Engineer: The target is a DUF1330 domain-containing protein from Bacteroidota, perhaps one domain of it. Target sequence: MAITLMVSIKVEDFAKWKAAFDAAASMREKMGIKILGIFQEVVDERSVSLISEYPSLEVAKAILASPEWEAAQQKAGVIGGFQVTYFNKVQ
The binder is a 71-residue minibinder. Starting sequence: SELVVSEVPVNFEEVLAIAKEALRRLKRAGDSDAARAALRLFRQYQQSDPEERKIFGRILKEIYQIARAEQ

The predicted pose of the binder on its target:
Amino acid sequence: MAITLMVSIKVEDFAKWKAAFDAAASMREKMGIKILGIFQEVVDERSVSLISEYPSLEVAKAILASPEWEAAQQKAGVIGGFQVTYFNKVQ
Amino acid sequence: SELVVSEVPVNFEEVLAIAKEALRRLKRAGDSDAARAALRLFRQYQQSDPEERKIFGRILKEIYQIARAEQ
Repeated sequence: MAITLMVSIKVEDFAKWKAAFDAAASMREKMGIKILGIFQEVVDERSVSLISEYPSLEVAKAILASPEWEAAQQKAGVIGGFQVTYFNKVQ
Repeated sequence: SELVVSEVPVNFEEVLAIAKEALRRLKRAGDSDAARAALRLFRQYQQSDPEERKIFGRILKEIYQIARAEQ
């Protein structure tokens, strides 16, 4: 019952955000998070979408509710547009 | 019964109690994937330095609170 998340954000600078994202890879692995894809909007490179797999809906809710997660977004330069959608994988 | 939980649970006895209660509730609800994930997170807590323990302890607290609210 792994859960798929689509997260869409606006970042102040893509390179800054990507560096912070890459630096968190060990912590994501410890939390059981798998990155399935990272996408930039075709015109605005600061509009970023991620497709990820989390171990369960409960774990995803707990992580996204944590102050540490929110602080990491702000530190990475996420400036808005935050949208999260939870999906069941059908295929 | 409900646990009294610190704002940031880092003490081993407290985090163990949180993890046990979260697992009990998740297994009772039939959510084996969430229970397995909670157990993995507790193992990560045990292997973590003091700074990472804060992160895992807080995540385990949130899982417990979600599991409690769903019962």

Analyst: Everything said here about binding is an estimate drawn from modelled structures, and no experiment has tested it.

Engineer: The first candidate changes glutamate 13 to proline. Glu13 sits in the binder's first helix and has no steady contact with the target. What is the expected affinity change?

Analyst: None to speak of, by prediction. The parent sequence keeps its glutamate. The model gives Pro13 no dependable placement. Position 13 probably lies too far from the target for its side chain to matter much to binding.

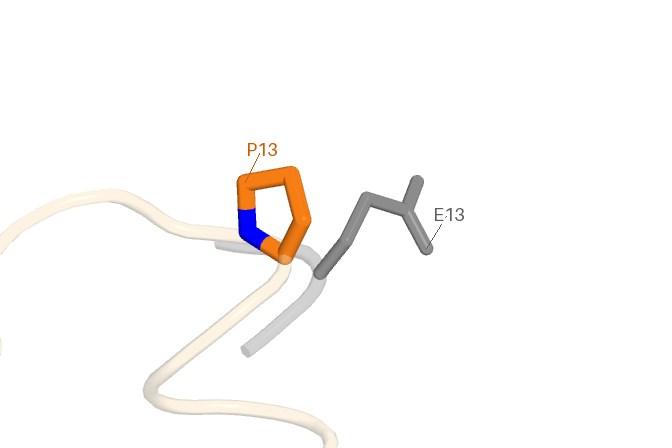
Glutamate 13 to proline, with the old side chain in gray and the new one in orange; no target residue is close enough to be drawn in blue. Here and below, any dashes link polar atoms that lie close in one sampled model; the discussion ignores those that don't recur across predictions.

Engineer: Next, a pair in helix 2: aspartate 33 to methionine and glutamine 44 to tryptophan. Asp33 packs against the target's Met1 and hydrogen-bonds to its backbone, while Gln44 lies against the target's Lys30. Is the pair harmful or helpful?

Analyst: Harmful, apparently; predicted binding is worse, and neither substitution is kept. No reliable pose emerges for Met33 or Trp44. Methionine's side chain cannot replace aspartate's hydrogen bond, which may be part of the loss, but the pair doesn't show how much each change contributes.

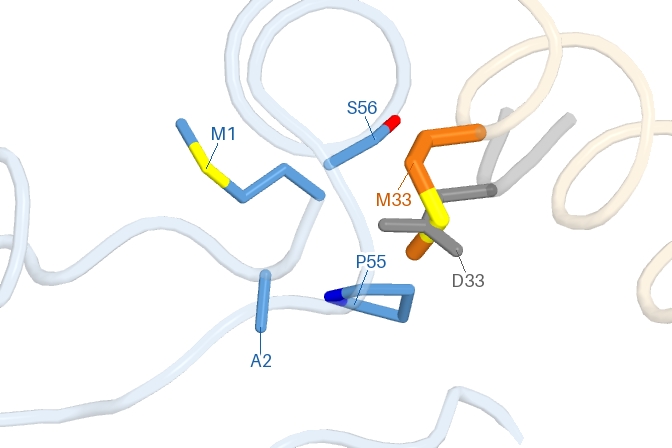
Aspartate 33 to methionine, drawn with the target's Met1, Ala2, Pro55 and Ser56.

Engineer: Alanine 37 to methionine, also in helix 2. Ala37 only grazes the target's Pro55 and Val59. What verdict would you give it for binding the target?

Analyst: Unfavourable; predicted binding goes down, and Ala37 stays in the parent sequence. Met37 has no trustworthy placement. The likely problem is size: a long side chain replaces a very small one where the helix already runs close to the target.

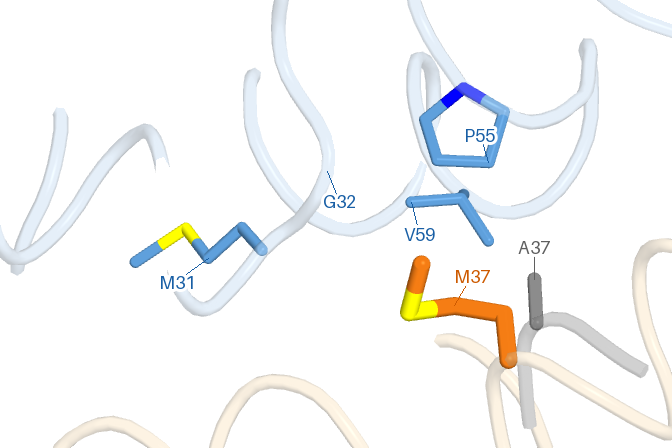
Alanine 37 to methionine, drawn with the target's Met31, Gly32, Pro55 and Val59.

Engineer: Leucine 41 to phenylalanine. Leu41, one helical turn further on, packs against the target's Met31. Is binding diminished in this variant?

Analyst: Yes, diminished, according to the prediction, so the leucine stays. The model cannot place Phe41 with confidence, and the contacts offer no clear reason for the drop.

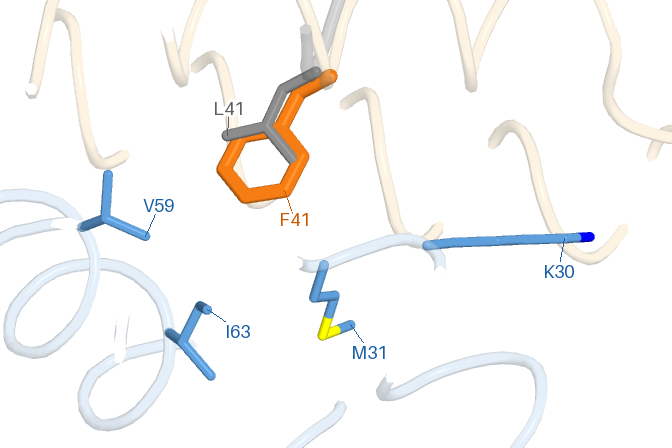
Leucine 41 to phenylalanine, drawn with the target's Lys30, Met31, Val59 and Ile63.

Engineer: Another pair: aspartate 31 to asparagine and glutamine 44 to glutamate. Asp31, in the loop before helix 2, sits near the target's Glu58, which carries the same negative charge. Gln44 rests on the target's Lys30. Which direction does binding move?

Analyst: Upward, by prediction, and both substitutions enter the parent sequence. Asn31 now hydrogen-bonds to the target's Glu58, and Glu44 still packs on Lys30. Better charge matching is the probable reason: one repulsion is gone, and an acid now lies beside a lysine. The two changes were never separated, so neither can claim the gain.

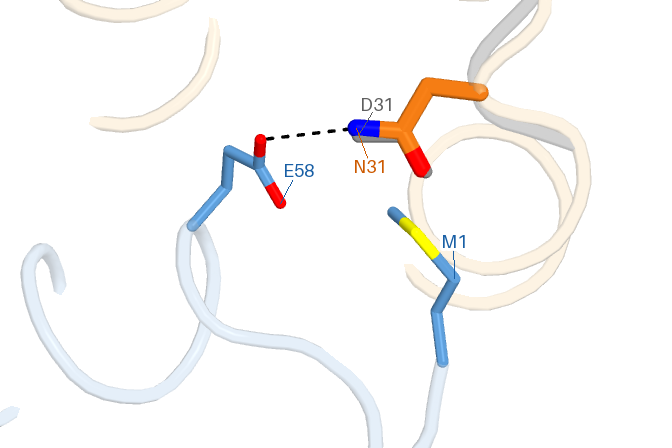
Aspartate 31 to asparagine, drawn with the target's Met1 and Glu58.

Engineer: On that new parent sequence, alanine 34 to glutamate. Ala34 is in helix 2, against the target's Glu58. What is the expected affinity change?

Analyst: A decrease, so Ala34 remains. Glu34 touches the target's Ser56 as well as Glu58, but the hydrogen bond from the binder's Asn31 to Glu58 disappears. Placing a second negative charge beside Glu58 is the likely fault; the extra contact doesn't make up for it.

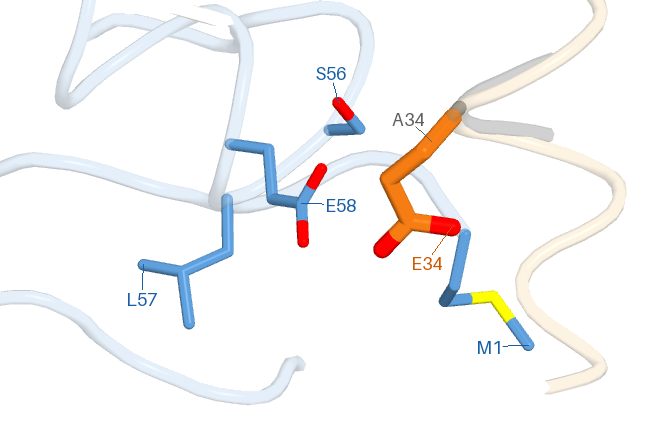
Alanine 34 to glutamate, drawn with the target's Met1, Ser56, Leu57 and Glu58.

Engineer: Over to helix 3, with phenylalanine 56 to tyrosine. Phe56 packs on the target's Met27 and Lys30. Harmful or helpful?

Analyst: Harmful, apparently; the model predicts weaker binding, and the parent sequence keeps Phe56. Tyr56 gets no confident position. The added hydroxyl may lack a good partner beside Met27, though without a settled pose that is only a guess.

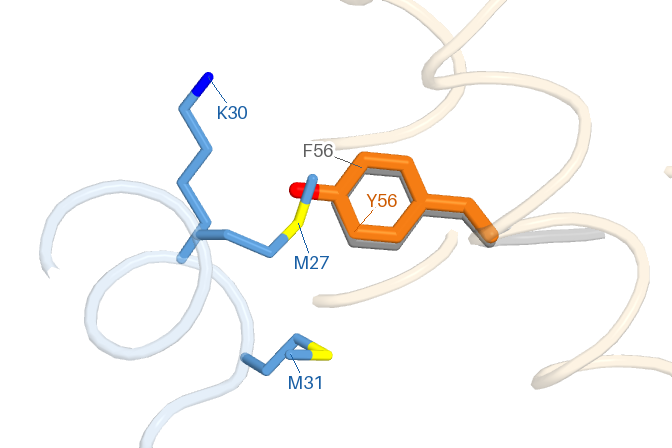
Phenylalanine 56 to tyrosine, drawn with the target's Met27, Lys30 and Met31.

Engineer: Isoleucine 59 to phenylalanine. Ile59 packs between the target's Met31 and Ile63. What is the verdict?

Analyst: Strongly unfavourable; predicted binding falls a long way, and Ile59 is retained. Phe59 cannot be placed reliably. The aromatic ring is probably too bulky for the space that isoleucine fills.

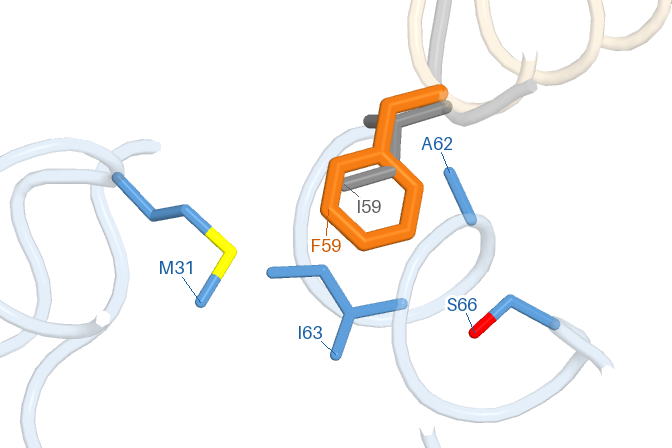
Isoleucine 59 to phenylalanine, drawn with the target's Met31, Ala62, Ile63 and Ser66.

Engineer: One turn along, isoleucine 63 to leucine. Ile63 of the binder packs on the target's Val59. Is binding diminished here?

Analyst: No; it is enhanced, by prediction, and Leu63 joins the parent sequence. It keeps the contact with the target's Val59 and adds one with Glu58. Leucine has the same number of carbons in a different branching pattern, and that shape seems to cover this patch better.

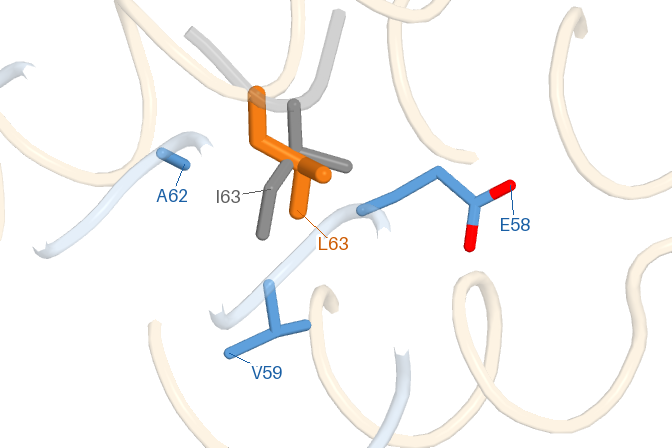
Isoleucine 63 to leucine, drawn with the target's Glu58, Val59 and Ala62.

Engineer: Now isoleucine 59 to valine with glutamate 62 to proline. Ile59 still touches the target's Met31 and Ile63, and Glu62 packs on Ala62. Which direction does binding move?

Analyst: Sharply downward in the prediction, and neither change is adopted. Both new side chains lack a dependable pose. Proline in the middle of a helix tends to disrupt it, which makes it the natural suspect, but this pair alone cannot prove that.

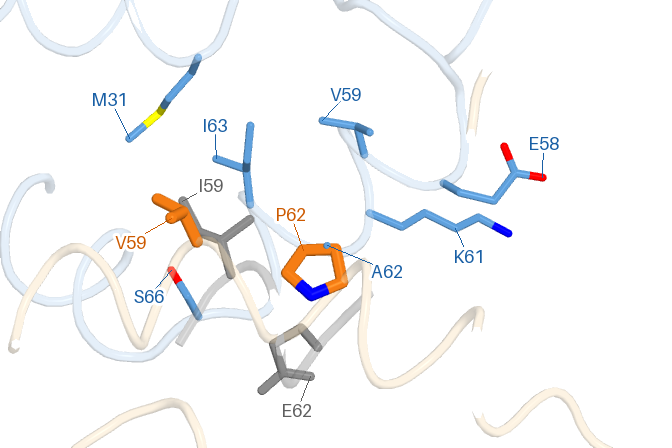
Isoleucine 59 to valine and glutamate 62 to proline, laid onto the earlier design's pose, with the target's Met31, Glu58, Val59, Lys61, Ala62, Ile63 and Ser66.

Engineer: Leucine 41 to arginine, plus isoleucine 55 to phenylalanine. Leu41 now only brushes the target's Met31; Ile55, in helix 3, packs on Met27 and Glu68. What change in affinity is expected?

Analyst: A large decrease, so both original residues stay. Arg41 and Phe55 have no reliable placement. A charged arginine facing Met31 is a plausible cause, but Phe55 could share the blame.

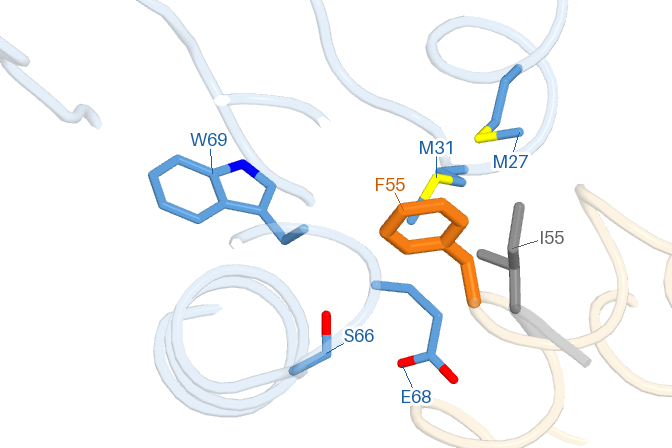
Isoleucine 55 to phenylalanine, drawn with the target's Met27, Met31, Ser66, Glu68 and Trp69.

Engineer: Glutamate 44 to tryptophan with arginine 58 to lysine. Glu44 packs on the target's Lys30. Arg58, in helix 3, contacts Ser66 and Pro67 and forms a salt bridge with Glu68. Is this pair harmful or helpful?

Analyst: Very harmful, apparently; predicted binding drops steeply, and the parent sequence is unchanged. Neither new side chain is placed with confidence. Trp44 gives up the negative charge beside Lys30, a likely cost, while the share due to Lys58 stays unknown.

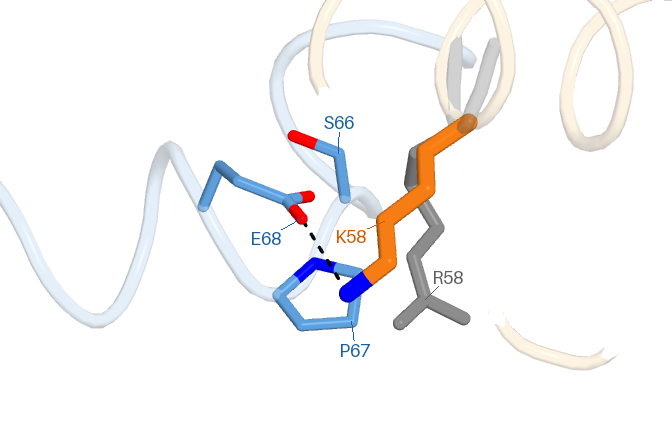
Arginine 58 to lysine, drawn with the target's Ser66, Pro67 and Glu68.

Engineer: Isoleucine 55 to lysine with arginine 58 to tyrosine. Ile55 packs on the target's Met27 and Glu68; Arg58 has the contacts just described. Your verdict?

Analyst: Clearly unfavourable; binding is predicted to fall far, and both substitutions are dropped. Lys55 and Tyr58 lack settled poses. Lysine would put a charge where isoleucine meets Met27, a probable penalty, though the two effects cannot be told apart.

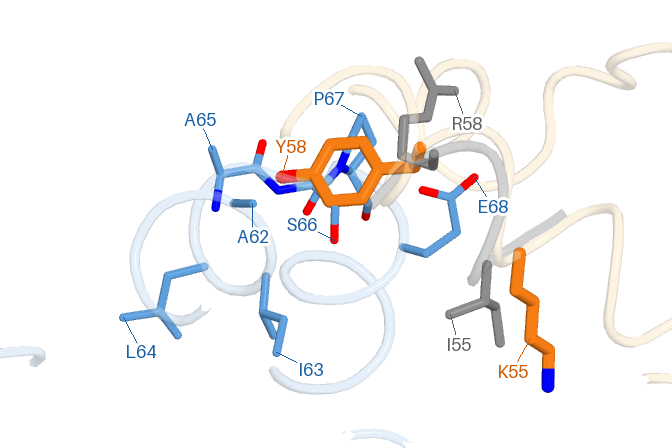
Arginine 58 to tyrosine and isoleucine 55 to lysine, laid onto the earlier design's pose, with target residues including Ala62, Ser66, Pro67 and Glu68.

Engineer: Isoleucine 55 to phenylalanine again, this time alone. Ile55 touches the target's Met27 and Glu68. Is binding diminished?

Analyst: Yes, diminished, in the model's estimate, so Ile55 stays. Phe55 keeps both contacts and adds Met31, so the contacts don't explain the loss. The fall is smaller than when arginine 41 came along, which suggests that arginine 41 did harm of its own.

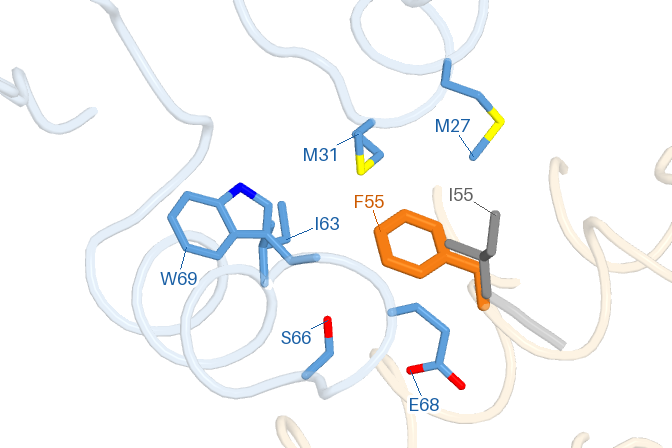
Isoleucine 55 to phenylalanine as a single change, drawn with the target's Met27, Met31, Ile63, Ser66, Glu68 and Trp69.

Engineer: Isoleucine 66 to methionine, near the end of helix 3. Ile66 packs on the target's Glu58, Lys61 and Ala62. Which way does binding go?

Analyst: Downward, by prediction, and the isoleucine is kept. Met66 touches the same three target residues, so the contact list gives no reason. Methionine's greater flexibility may carry a cost.

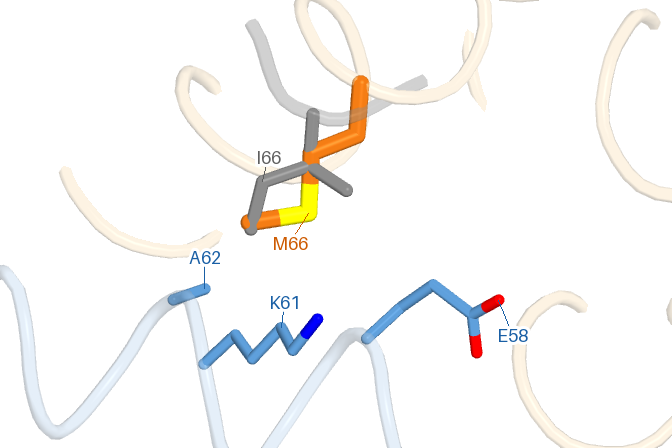
Isoleucine 66 to methionine, drawn with the target's Glu58, Lys61 and Ala62.

Engineer: Glutamate 2 to aspartate with isoleucine 59 to valine. Glu2 is in a loop with no steady target contact; Ile59 packs on the target's Met31 and Ile63. What affinity change is expected?

Analyst: An increase, and both substitutions are carried forward. Asp2 still makes no steady contact. Val59 keeps the target's Ile63 but lets go of Met31, which the binder's Phe56 now reaches. The smaller valine may make room for that. It also points to proline 62 as the main trouble in the earlier pair with valine 59, although aspartate 2 can't be ruled out as a helper here.

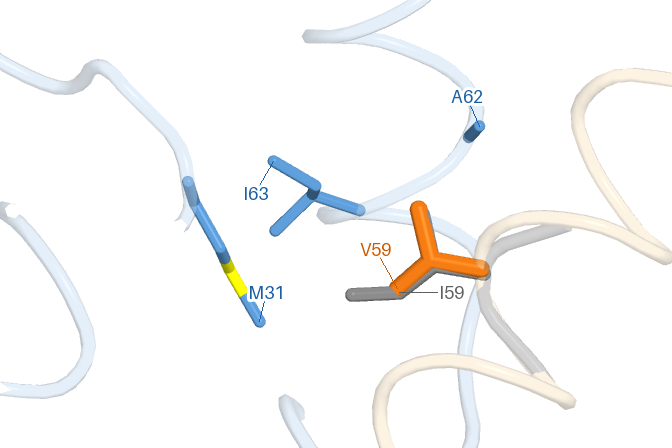
Isoleucine 59 to valine, drawn with the target's Met31, Ala62 and Ile63.

Engineer: Glutamate 62 to phenylalanine with leucine 63 to arginine. Glu62 packs on the target's Ala62 and Ala65; Leu63 packs on Glu58 and Val59. Harmful or helpful?

Analyst: Severely harmful, apparently; predicted binding plunges, and the parent sequence keeps both residues. The model is unsure where Phe62 and Arg63 go. Arginine is a poor replacement for leucine against Val59, a likely factor, but the pair hides each residue's share.

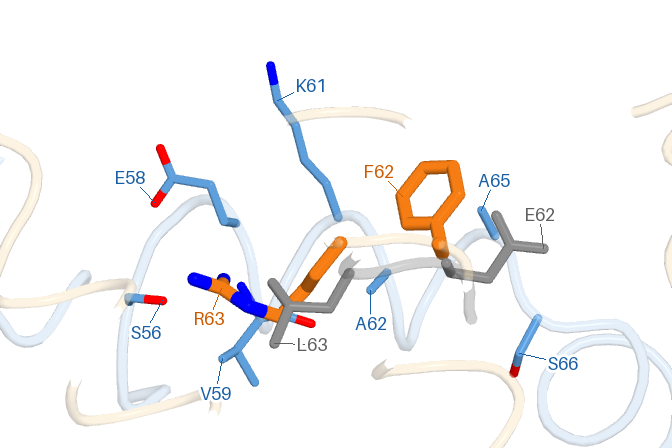
Glutamate 62 to phenylalanine and leucine 63 to arginine, drawn with target residues including Glu58, Val59, Ala62 and Ala65.

Engineer: Leucine 41 to tyrosine. Leu41 packs on the target's Met31. What verdict does this one get?

Analyst: Favourable; predicted binding goes up, and Tyr41 enters the parent sequence. It packs on the target's Met31 and Val59 and hydrogen-bonds to the backbone of Met31. That bond needs the hydroxyl, which phenylalanine lacks, and this probably separates the two aromatic residues.

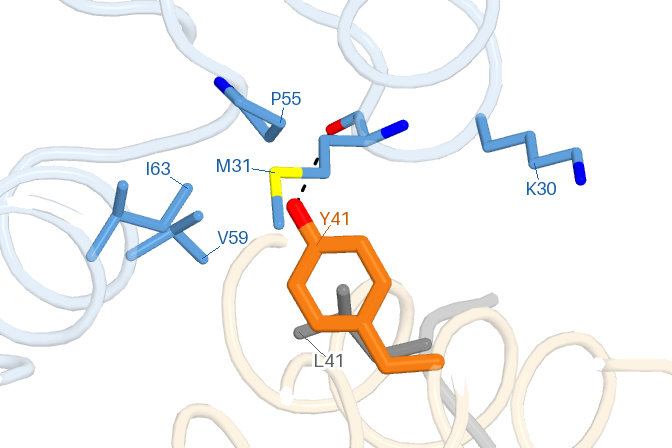
Leucine 41 to tyrosine, drawn with the target's Lys30, Met31, Pro55, Val59 and Ile63.

Engineer: Arginine 58 to threonine with glutamate 70 to glutamine. Arg58 touches the target's Ser66 and Pro67 and has its salt bridge to Glu68. Glu70, at the end of helix 3, sits near Glu58, a like charge. Is binding diminished?

Analyst: No; it is enhanced, by prediction, and both changes are kept. Thr58 gives up the salt bridge and Pro67 but still packs on Ser66 and Glu68, with a hydrogen bond to Glu68. Gln70 only skims Glu58. Removing the like charge at position 70 may help, but the pair leaves the credit undivided.

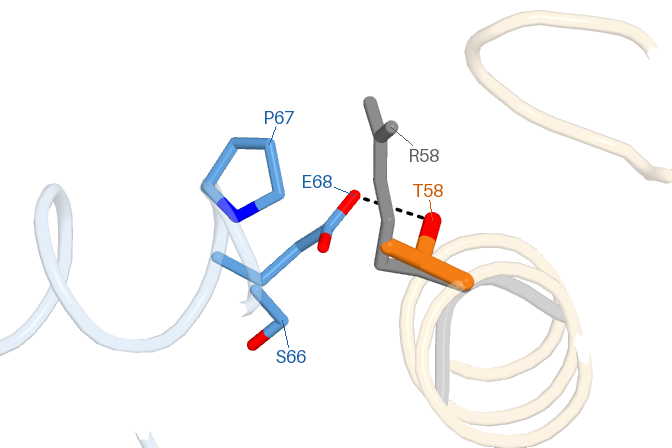
Arginine 58 to threonine, drawn with the target's Ser66, Pro67 and Glu68.

Engineer: Which sequence is the overall best?

Analyst: This last parent sequence, predicted to bind far better than the start. It carries aspartate 2, asparagine 31, tyrosine 41, glutamate 44, threonine 58, valine 59, leucine 63 and glutamine 70. Final sequence: SDLVVSEVPVNFEEVLAIAKEALRRLKRAGNSDAARAALRYFREYQQSDPEERKIFGTVLKELYQIARAQQ

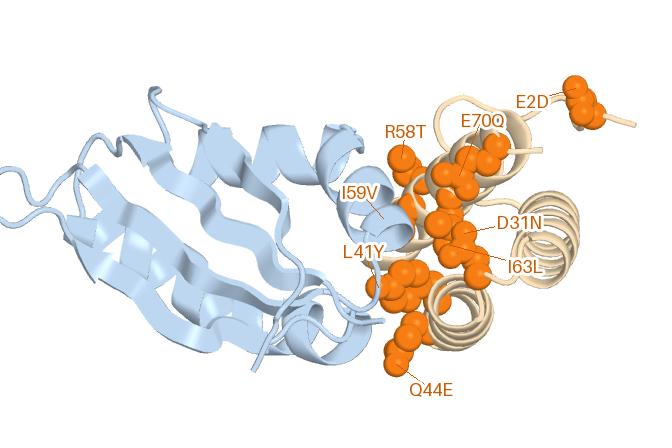
The whole final complex, with the target in pale blue, the binder in pale orange and the side chains that differ from the start as orange spheres.

Engineer: What does this target want from a binder?

Analyst: The predictions favor a snug, greasy core on helix 3. Phe56 covers the target's Met27, Lys30 and Met31, Val59 meets Ile63, and Leu63 and Ile66 cover the stretch from Glu58 to Ala62. Ile55 belongs here too, since phenylalanine did worse there. Position 59 wants a modest aliphatic residue, not a ring.

On helix 2, position 41 favors tyrosine, which combines packing with a hydrogen bond; phenylalanine fell short, though on an earlier parent sequence. Positions 34 and 37 favor staying small. Asp33 and Arg40 hydrogen-bond to the target's backbone and look worth keeping, but arginine 40 was never varied and aspartate 33 only alongside another change.

Charge matters around the rim. Near the target's Glu58, neutral polar residues at 31 and 70 look better than acids, while acids at 44 and 52 suit Lys30. The support for 31, 44 and 70 comes from paired changes, and position 52 was never tested. At 58, threonine is favored, again from a pair, so a salt bridge to Glu68 seems dispensable.

What to avoid: extra negative charge beside Glu58, bulk where the helices run close, and probably proline within helix 3 or charged residues in the greasy core.